User: The target is an FBD domain-containing protein from Coriobacteriia, possibly just one domain of it: MALLERSESYGELQRVVDYLYKNARIVERLDVILAAETFDICADLREIVDLLPPGAYTRVALCVQLNSSIAGHGWGYTYGTVE

The starting binder is a nanobody: EVQLVESGGGLVQPGGSLRLSCAASGFTFDDNDVIHWVRRAPGKGEELVARIKLKSGSTYYADSVKGRFTISADISKNTAYLQMNSLRVEDTAVYYCARVNPNPPPSDPLAGIVHWGQGTLVTVSS

Folding the sequences together gives this model.
């Protein structure tokens, strides 16, 4: 039986989310992009971040948006979801 | 109090040069800091122009500025720079610096946030 494998980049997006909301309640799209660039997340996850619509995001709203894009790519197992 | 202050913007003719500075006040840059330059043209979106990781010296440049812009930093002066050469009309924008530190020291007042400066206007025009 073949099993799906997680990426070596599994959980990278969760690290970005955790960083952004450590001391902030609302972040903007560009804050997410700069944090992703700082953490050198892989190209696939950078695409997920790049798909964010313009706007300001609470943690819940950001995670809903990111998880929707992750699911749309079929990457929930490979890269994980965020909370 | 705790802030990033951009300076060096102004009016310049096409083909000219400017050097932007981003000085930290109320805190000190450390090895884990990553400094970004972002630009926002009036009525348009944002573009990540360049970034430097202070520890490694690793840089990134947007394709639109490669070969013309150079990002650098001087930790002893607590300042990052963007050297802009061969300026074009399309480089006209407000330029912002931003700081992110993924492993901040315990005393860092900005731990866990992306910290932005106020911006400096660059106008490239005949």
């Amino acid at each position: 039986m073949a099993l799906l494998e997680r990426s070596e980049s599994y959980g990278e997006l969760q690290r970005v989310v955790d960083y952004l909301y450590k001391n902030a309640r609302i972040v903007e799209r560009l804050d997410v992009i700069l944090a992703a660039e700082t953490f050198d997340i892989c190209a696939d996850l950078r695409e997920i971040v790049d798909l964010l619509p313009p706007g300001a995001y609470t943690r819940v709203a950001l995670c809903v948006q990111l998880n929707s894009s992750i699911a749309g790519h079929g990457w929930g197992y490979t890269y994980g979801t965020v909370e | 109090e705790v802030q990033l202050v951009e300076s060096g913007g102004g009016l310049v003719q096409p083909g000219g040069s400017l050097r932007l500075s981003c000085a930290a006040s109320g805190f000190t840059f450390d090895d884990n800091d990553v400094i970004h330059w972002v630009r926002r043209a009036p009525g348009k979106g944002e573009e990540l122009v360049a970034r430097i990781k202070l520890k490694s010296g690793s840089t990134y440049y947007a394709d639109s500025v490669k070969g013309r812009f150079t990002i650098s930093a001087d930790i002893s002066k607590n300042t990052a720079y963007l050297q802009m050469n061969s300026l074009r009309v399309e480089d006209t924008a407000v330029y912002y610096c931003a700081r992110v530190n993924p492993n901040p020291p315990p005393s860092d007042p900005l731990a866990g946030i992306v910290h932005w400066g106020q911006g400096t206007l660059v106008t490239v025009s005949s």

Where do they meet?

Advisor: On a mostly helical surface of the target. The binder's framework covers target Leu30 and Leu34, its CDR2 loop forms salt bridges with Glu37 and Asp40, and CDR3 reaches Tyr19, Asn23 and Thr38. Numbering runs sequentially along each chain, without an antibody scheme. All structures and outcomes here are computed predictions, not measurements.

User: How would binding shift if the binder took on Ala98→Leu and Ala111→Leu?

Advisor: In CDR3, Ala98 grazes target Leu34, and the Ala111 backbone hydrogen-bonds to target Asn23. Binding would likely weaken sharply. The candidate cannot be placed reliably, so contacts offer no explanation. The starting design remains the parent, the best so far, on which substitutions are made.

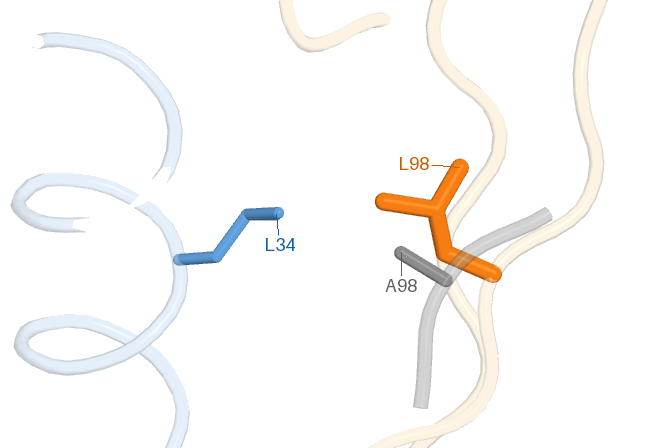
Ala98→Leu beside target Leu34, with the old side chain gray, the new one orange and the target blue. Here and below, any dashes link polar atoms that lie close in one sampled model; the text follows the consensus of the predictions, so the two can differ.

User: Does Val100→Phe make this a weaker binder?

Advisor: Val100, in CDR3, rests against target Tyr19 and Thr38. The prediction is a much weaker binder. No dependable arrangement emerges, though the ring may simply be too large for this spot.

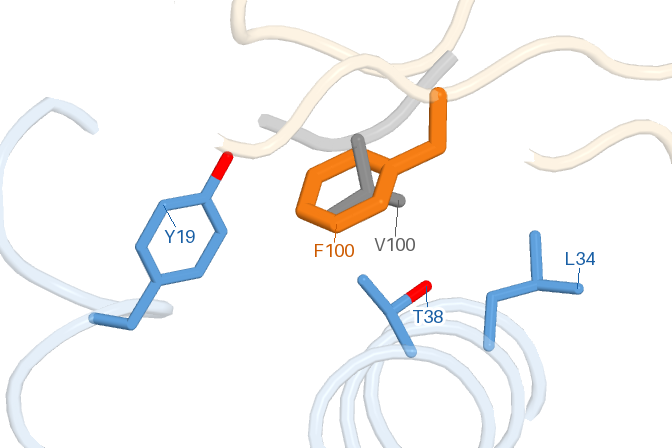
Val100→Phe with target Tyr19, Leu34 and Thr38.

User: If Val100→Thr were the only difference from the parent, would binding remain the same?

Advisor: This replaces the same valine against target Tyr19 and Thr38, and predicted binding increases. Threonine keeps both contacts and adds a hydrogen bond to Thr38, although binder Val34 loses its packing there and binder His36 its hydrogen bond. A hydroxyl on a valine-sized side chain seems to suit this partly polar spot. This candidate becomes the parent.

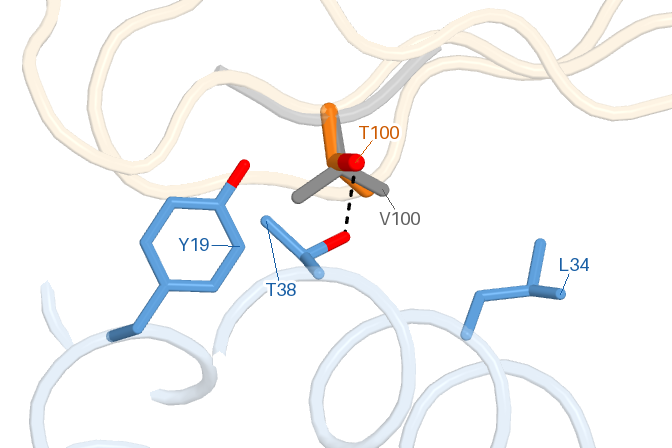
Val100→Thr with target Tyr19, Leu34 and Thr38.

User: Does Ile113→Gly make the association less stable?

Advisor: Ile113, in CDR3, leans on target Asn23 and hydrogen-bonds through its backbone to Tyr19. The modelled association becomes more stable. Glycine keeps that bond and adds one directly to the Tyr19 backbone, perhaps because a flexible residue without a side chain lets the loop settle closer. Binder Lys53 gains a bond to the target Glu37 backbone, while binder Ala111 releases Asn23. Gly113 is carried forward with Thr100.

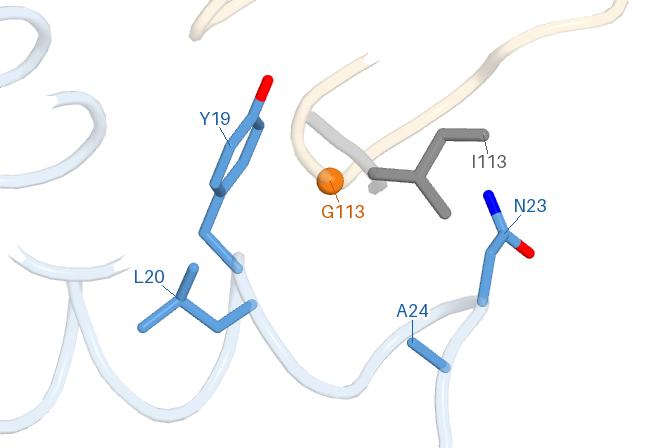
Ile113→Gly with target Tyr19, Leu20, Asn23 and Ala24.

User: How would binding shift with Gly113→Leu?

Advisor: Gly113 holds target Tyr19 through backbone hydrogen bonds. Binding is expected to weaken greatly. Leucine lies against target Asn23, as isoleucine did, and the bond between the two backbones disappears. Packing on Asn23 appears a poor exchange for it.

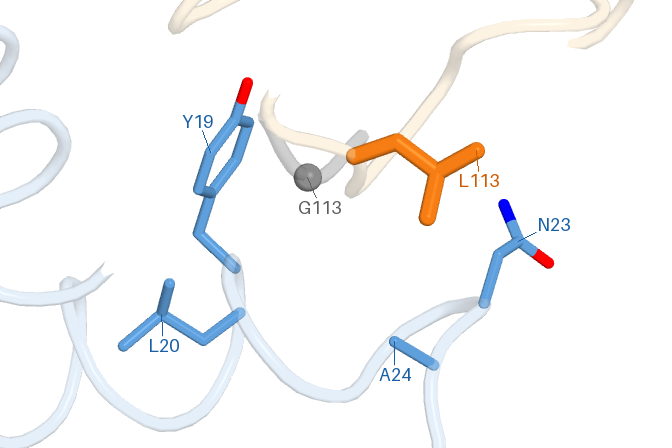
Gly113→Leu with target Tyr19, Leu20, Asn23 and Ala24.

User: Might Gly113→Arg make this a weaker binder?

Advisor: The starting point is again glycine paired with the target Tyr19 backbone, and the prediction is a weaker binder. Arginine retains a hydrogen bond to Tyr19 but loses the backbone pairing. A charged side chain thus seems to obstruct the close approach too.

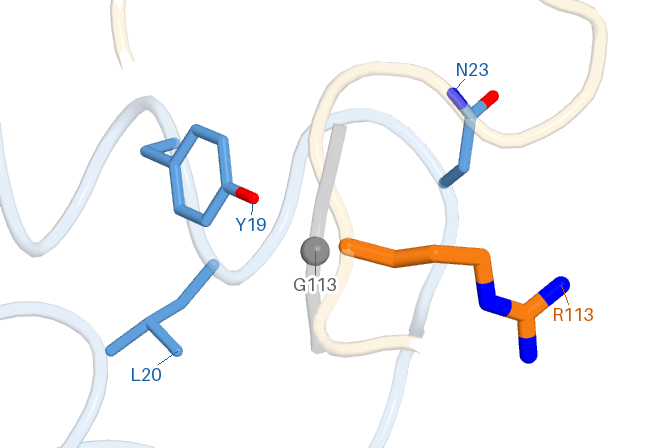
Gly113→Arg with target Tyr19, Leu20 and Asn23.

User: With Asn101→Phe as the only difference, would binding stay the same?

Advisor: Asn101, in CDR3, bonds to target Tyr19 through its backbone. Computed binding decreases. Phenylalanine keeps that bond and its ring finds no new partner, while binder Ala111 regains target Asn23. These contacts do not explain the loss.

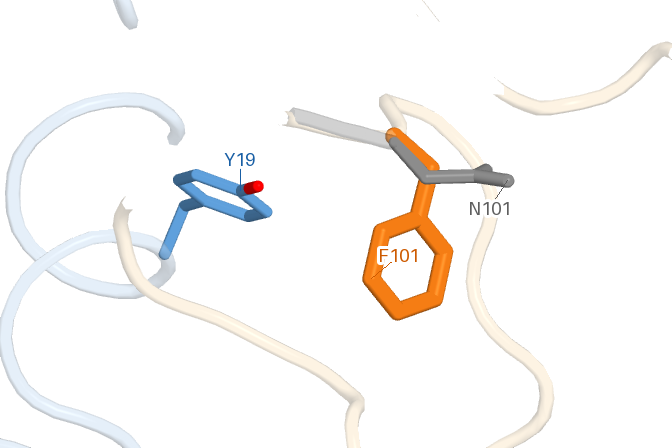
Asn101→Phe beside target Tyr19.

User: Does Ala98→Leu alone make the association less stable?

Advisor: Ala98 only brushes target Leu34. The predicted association is far less stable. The new leucine does press on Leu34, but binder Val114 and Trp116 both lose their contact with it. The added bulk probably displaces neighbours that already cover this hydrophobic patch.

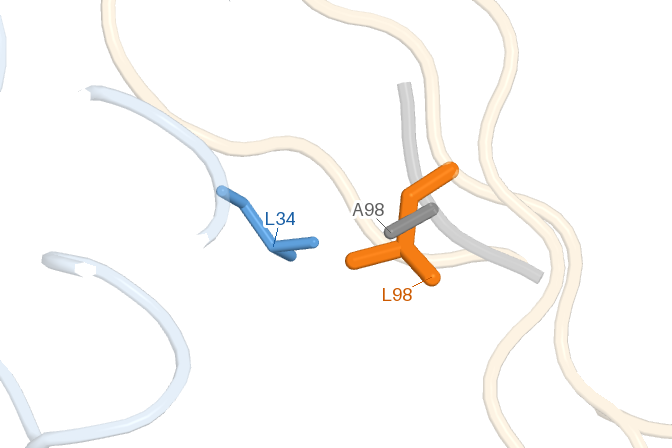
Ala98→Leu beside target Leu34.

User: What would Gly113→Lys do to binding?

Advisor: Gly113 supplies the backbone pairing with target Tyr19. Binding would likely weaken. Lysine hardly reaches Tyr19, and binder Val114 comes off target Leu34. Binder Tyr60 picks up target Glu37, apparently too little to make up for the lost hydrogen bonds.

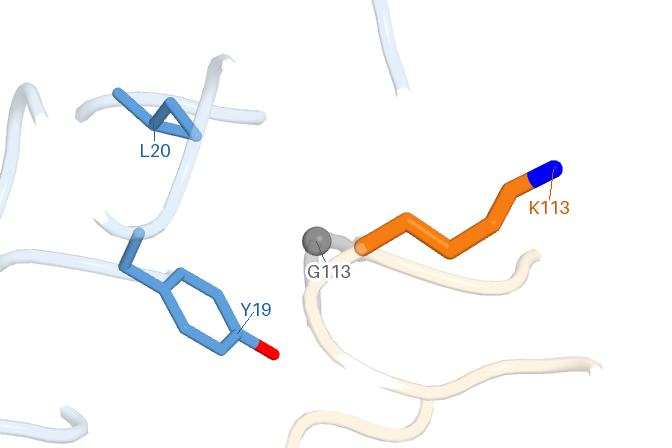
Gly113→Lys with target Tyr19 and Leu20.

User: Can you tell me whether Val34→Leu weakens the binder?

Advisor: Binder Val34, in CDR1, just skims target Thr38 in the parent. The candidate is predicted to be about equivalent. The longer side chain packs against Thr38, while binder Lys53 loses its bond to the target Glu37 backbone, so gain and loss may cancel. The parent keeps valine.

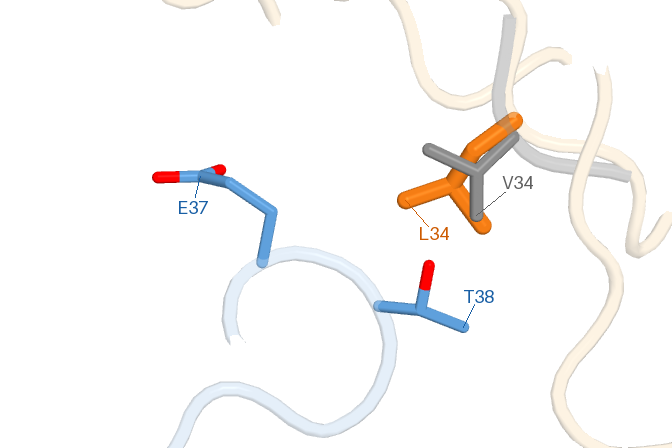
Binder Val34→Leu with target Glu37 and Thr38.

User: If only Val114→Thr changed, would binding remain the same?

Advisor: Val114, in CDR3, sits against target Asp31 and Leu34. Predicted binding decreases. Threonine makes only glancing contact with those residues and Tyr19, and binder Gly113 loses its backbone pairing. Unlike position 100, this spot seems to prefer a methyl to a hydroxyl, plausibly for packing against Leu34.

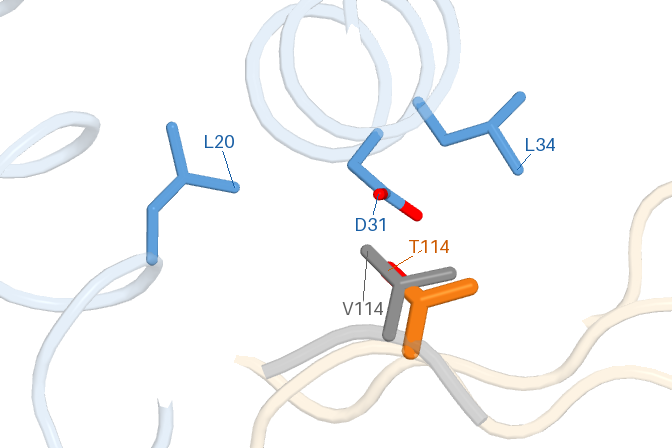
Val114→Thr with target Leu20, Asp31 and Leu34.

User: Does Thr100→Val destabilize the association?

Advisor: Thr100 touches target Tyr19 and Thr38 and hydrogen-bonds to the latter. The modelled association becomes less stable. Valine preserves the packing but cannot make the bond, which supports the idea that the hydroxyl matters, with Gly113 present as well.

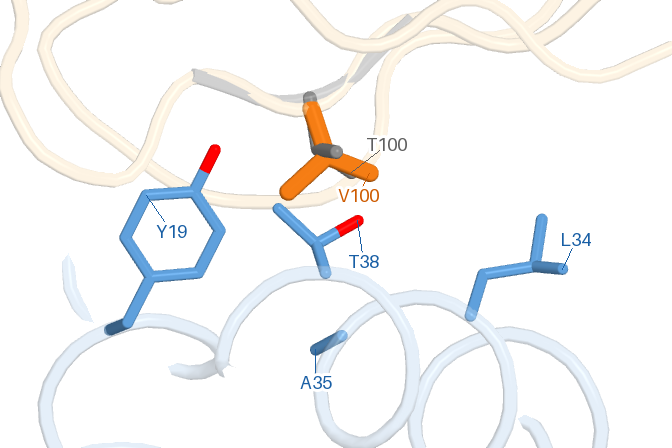
Thr100→Val with target Tyr19, Leu34, Ala35 and Thr38.

User: How would binding shift if the binder took on Val114→Tyr?

Advisor: Val114 contacts target Asp31 and Leu34. Binding is predicted to weaken substantially. Tyrosine keeps both contacts, adds target Tyr19 and hydrogen-bonds to the backbones of Asp31 and Ala35. However, binder Gly113 loses its bonds to Tyr19, and binder Trp116 its bond to Asp31. The ring seems to win its contacts at its neighbours' expense.

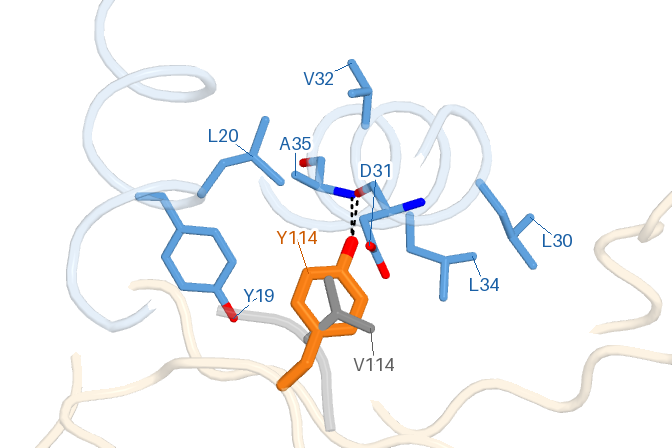
Val114→Tyr with target residues including Tyr19, Asp31, Leu34 and Ala35.

User: Do Thr100→Gln and Val114→His together make a weaker binder?

Advisor: Thr100 meets target Tyr19 and Thr38, and Val114 meets Asp31 and Leu34. The computed result is a far weaker binder. Glutamine spreads over target Tyr19, Leu34, Ala35 and Thr38, bonding to Thr38 and the Ala35 backbone. Histidine shifts to target Leu20, and the Gly113 backbone pairing breaks. Crowding is plausible, but this candidate cannot apportion the blame.

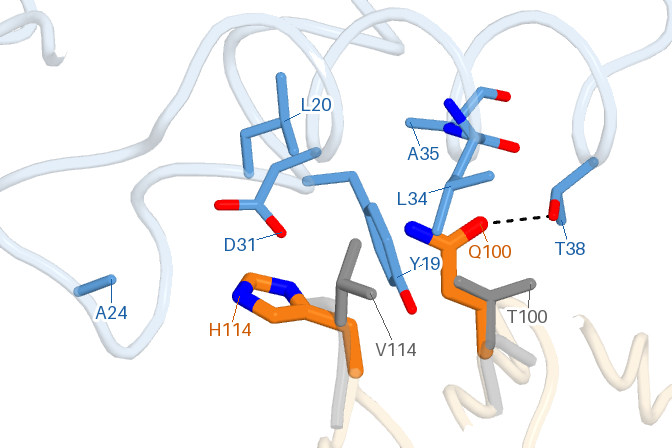
Thr100→Gln and Val114→His with target residues including Tyr19, Leu20, Leu34 and Thr38.

User: If Gly112→Leu were the only difference, would binding hold steady?

Advisor: Gly112, in CDR3, makes a backbone hydrogen bond to target Asn23. Binding is expected to decrease. Leucine trades that bond for packing against target Lys22 and Asn23, while Gly113 loses its backbone pairing and Val114 leaves target Leu34. It may pull this stretch of the binder out of position.

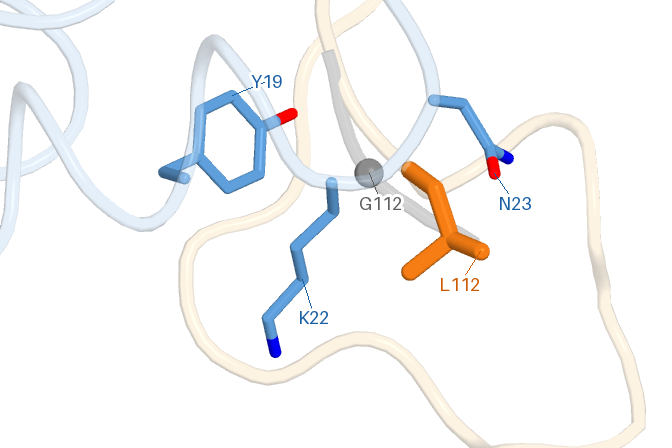
Gly112→Leu with target Tyr19, Lys22 and Asn23.

User: Does Thr100→Gln by itself make the association less stable?

Advisor: Thr100 lies against target Tyr19 and bonds to Thr38. Predicted stability falls steeply, with no trustworthy placement from which to read contacts. Taken with phenylalanine, this suggests position 100 has room only for a short side chain, even when a longer one can hydrogen-bond.

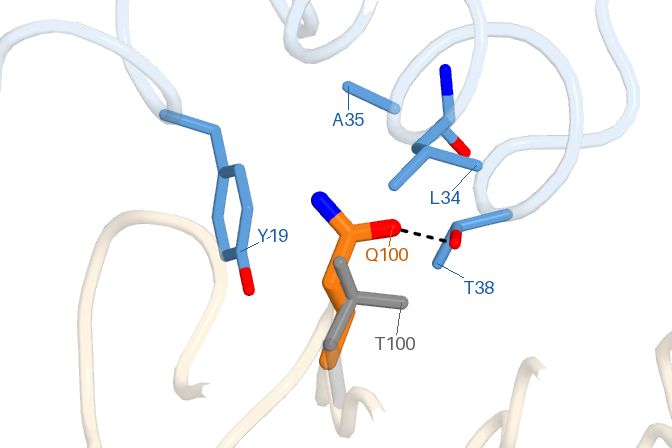
Thr100→Gln with target Tyr19, Leu34, Ala35 and Thr38.

User: How would binding respond to Gly112→Tyr with Val114→Thr?

Advisor: Gly112 bonds to target Asn23, and Val114 rests on Asp31 and Leu34. Predicted binding hardly shifts, so the parent stays. Tyr112 lies against target Tyr19 and Lys22, and Thr114 hydrogen-bonds to Tyr19, while the Gly113 backbone pairing is lost. Since Val114→Thr alone is unfavorable, the aromatic ring may be compensating.

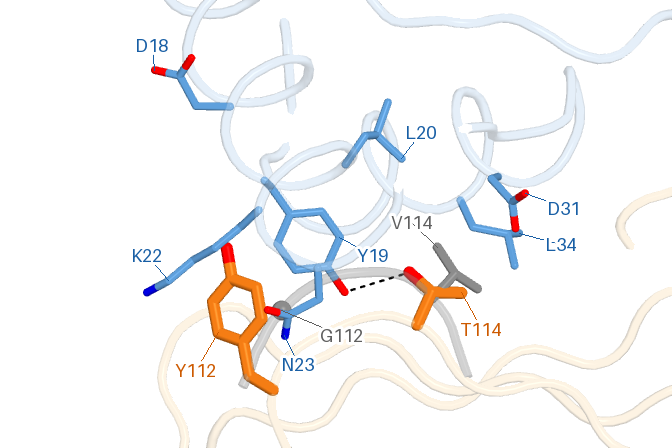
Gly112→Tyr and Val114→Thr with target residues including Tyr19, Lys22, Asp31 and Leu34.

User: I wonder whether Pro102→Ile with Gly112→Phe gives a weaker binder.

Advisor: Pro102, in CDR3, touches target Thr38 and Phe39, and Gly112 bonds to Asn23. The binder is predicted to be stronger, in fact. Ile102 keeps Thr38, gives up Phe39 and makes a backbone hydrogen bond to target Arg15. Phe112 covers target Tyr19 and Lys22, binder Pro104 also reaches Tyr19, and the Gly113 pairing survives. Enclosing Tyr19 more fully may help, but neither substitution is tested alone. Both are carried forward.

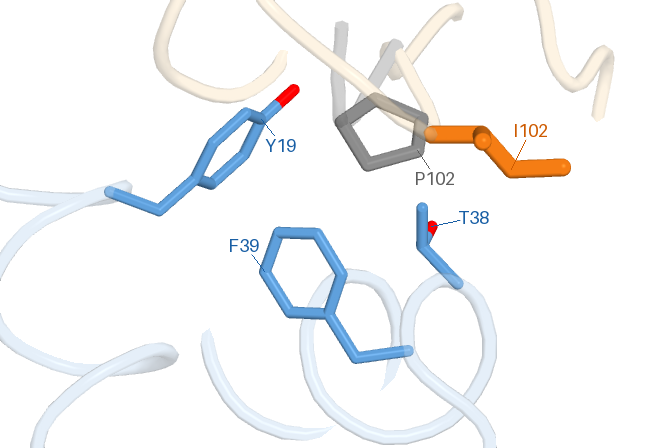
Pro102→Ile with target Tyr19, Thr38 and Phe39.

User: If Pro109→Tyr and Gly113→Arg were the only differences from this parent, would binding remain the same?

Advisor: In CDR3, the Pro109 backbone bonds to target Asn23, and Gly113 pairs with Tyr19. Modelled binding decreases sharply. Tyr109 keeps the Asn23 bond, but Arg113 scarcely meets Tyr19, and binder Leu48 and Val114 both lose target Leu34. Arginine is a suspect given its earlier result, though tyrosine may contribute.

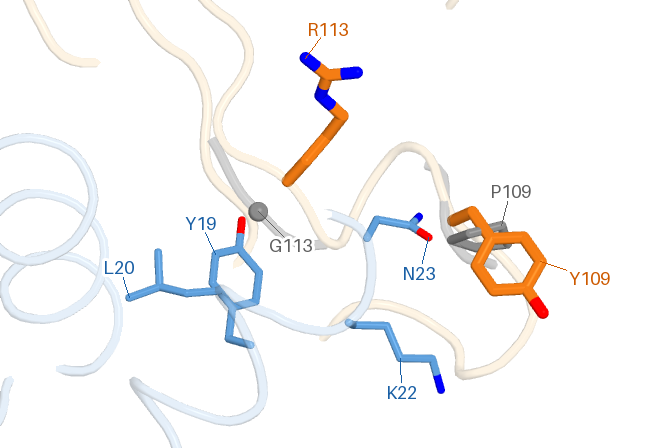
Pro109→Tyr and Gly113→Arg with target Tyr19, Leu20, Lys22 and Asn23.

User: Which design is best overall?

Advisor: The one carrying Val100→Thr, Pro102→Ile, Gly112→Phe and Ile113→Gly. Its interface is modelled with confidence, and it is predicted to bind far better than the start.

Its sequence is: EVQLVESGGGLVQPGGSLRLSCAASGFTFDDNDVIHWVRRAPGKGEELVARIKLKSGSTYYADSVKGRFTISADISKNTAYLQMNSLRVEDTAVYYCARTNINPPPSDPLAFGVHWGQGTLVTVSS

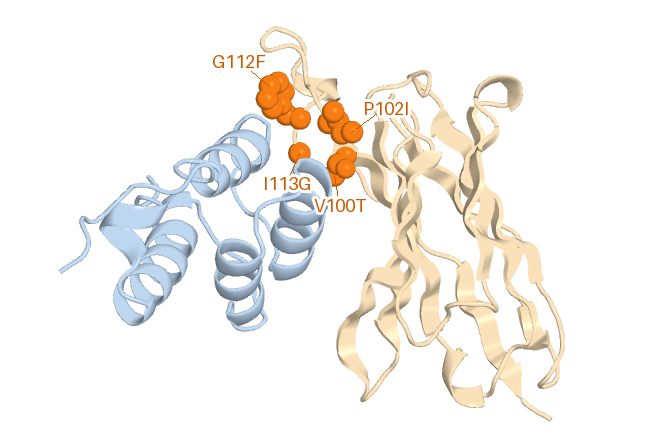
The whole final complex, with the target pale blue, the binder pale orange and the side chains that differ from the start as orange spheres.

User: What does this target want from a binder?

Advisor: The predictions favor a CDR3 fitted closely around target Tyr19. That means threonine at binder position 100, short and able to bond to target Thr38, and glycine at 113 for backbone pairing. Hydrophobic Ile102 and aromatic Phe112 are favored as a pair. Beside target Leu34, small Ala98 and compact, nonpolar Val114 are preferred.

The modelled interface also uses untested binder positions: Val38, Leu48 and Trp116 cover the target's Leu30 and Leu34 patch, while Arg40, Arg51 and Lys53 form salt bridges with target Glu28, Glu37 and Asp40, respectively.

The predictions argue against bulk at binder positions 98, 100, 113 and 114, phenylalanine at 101 and leucine at 112. New contacts tend not to pay when they displace the backbone bonds to Tyr19 or the packing on Leu34.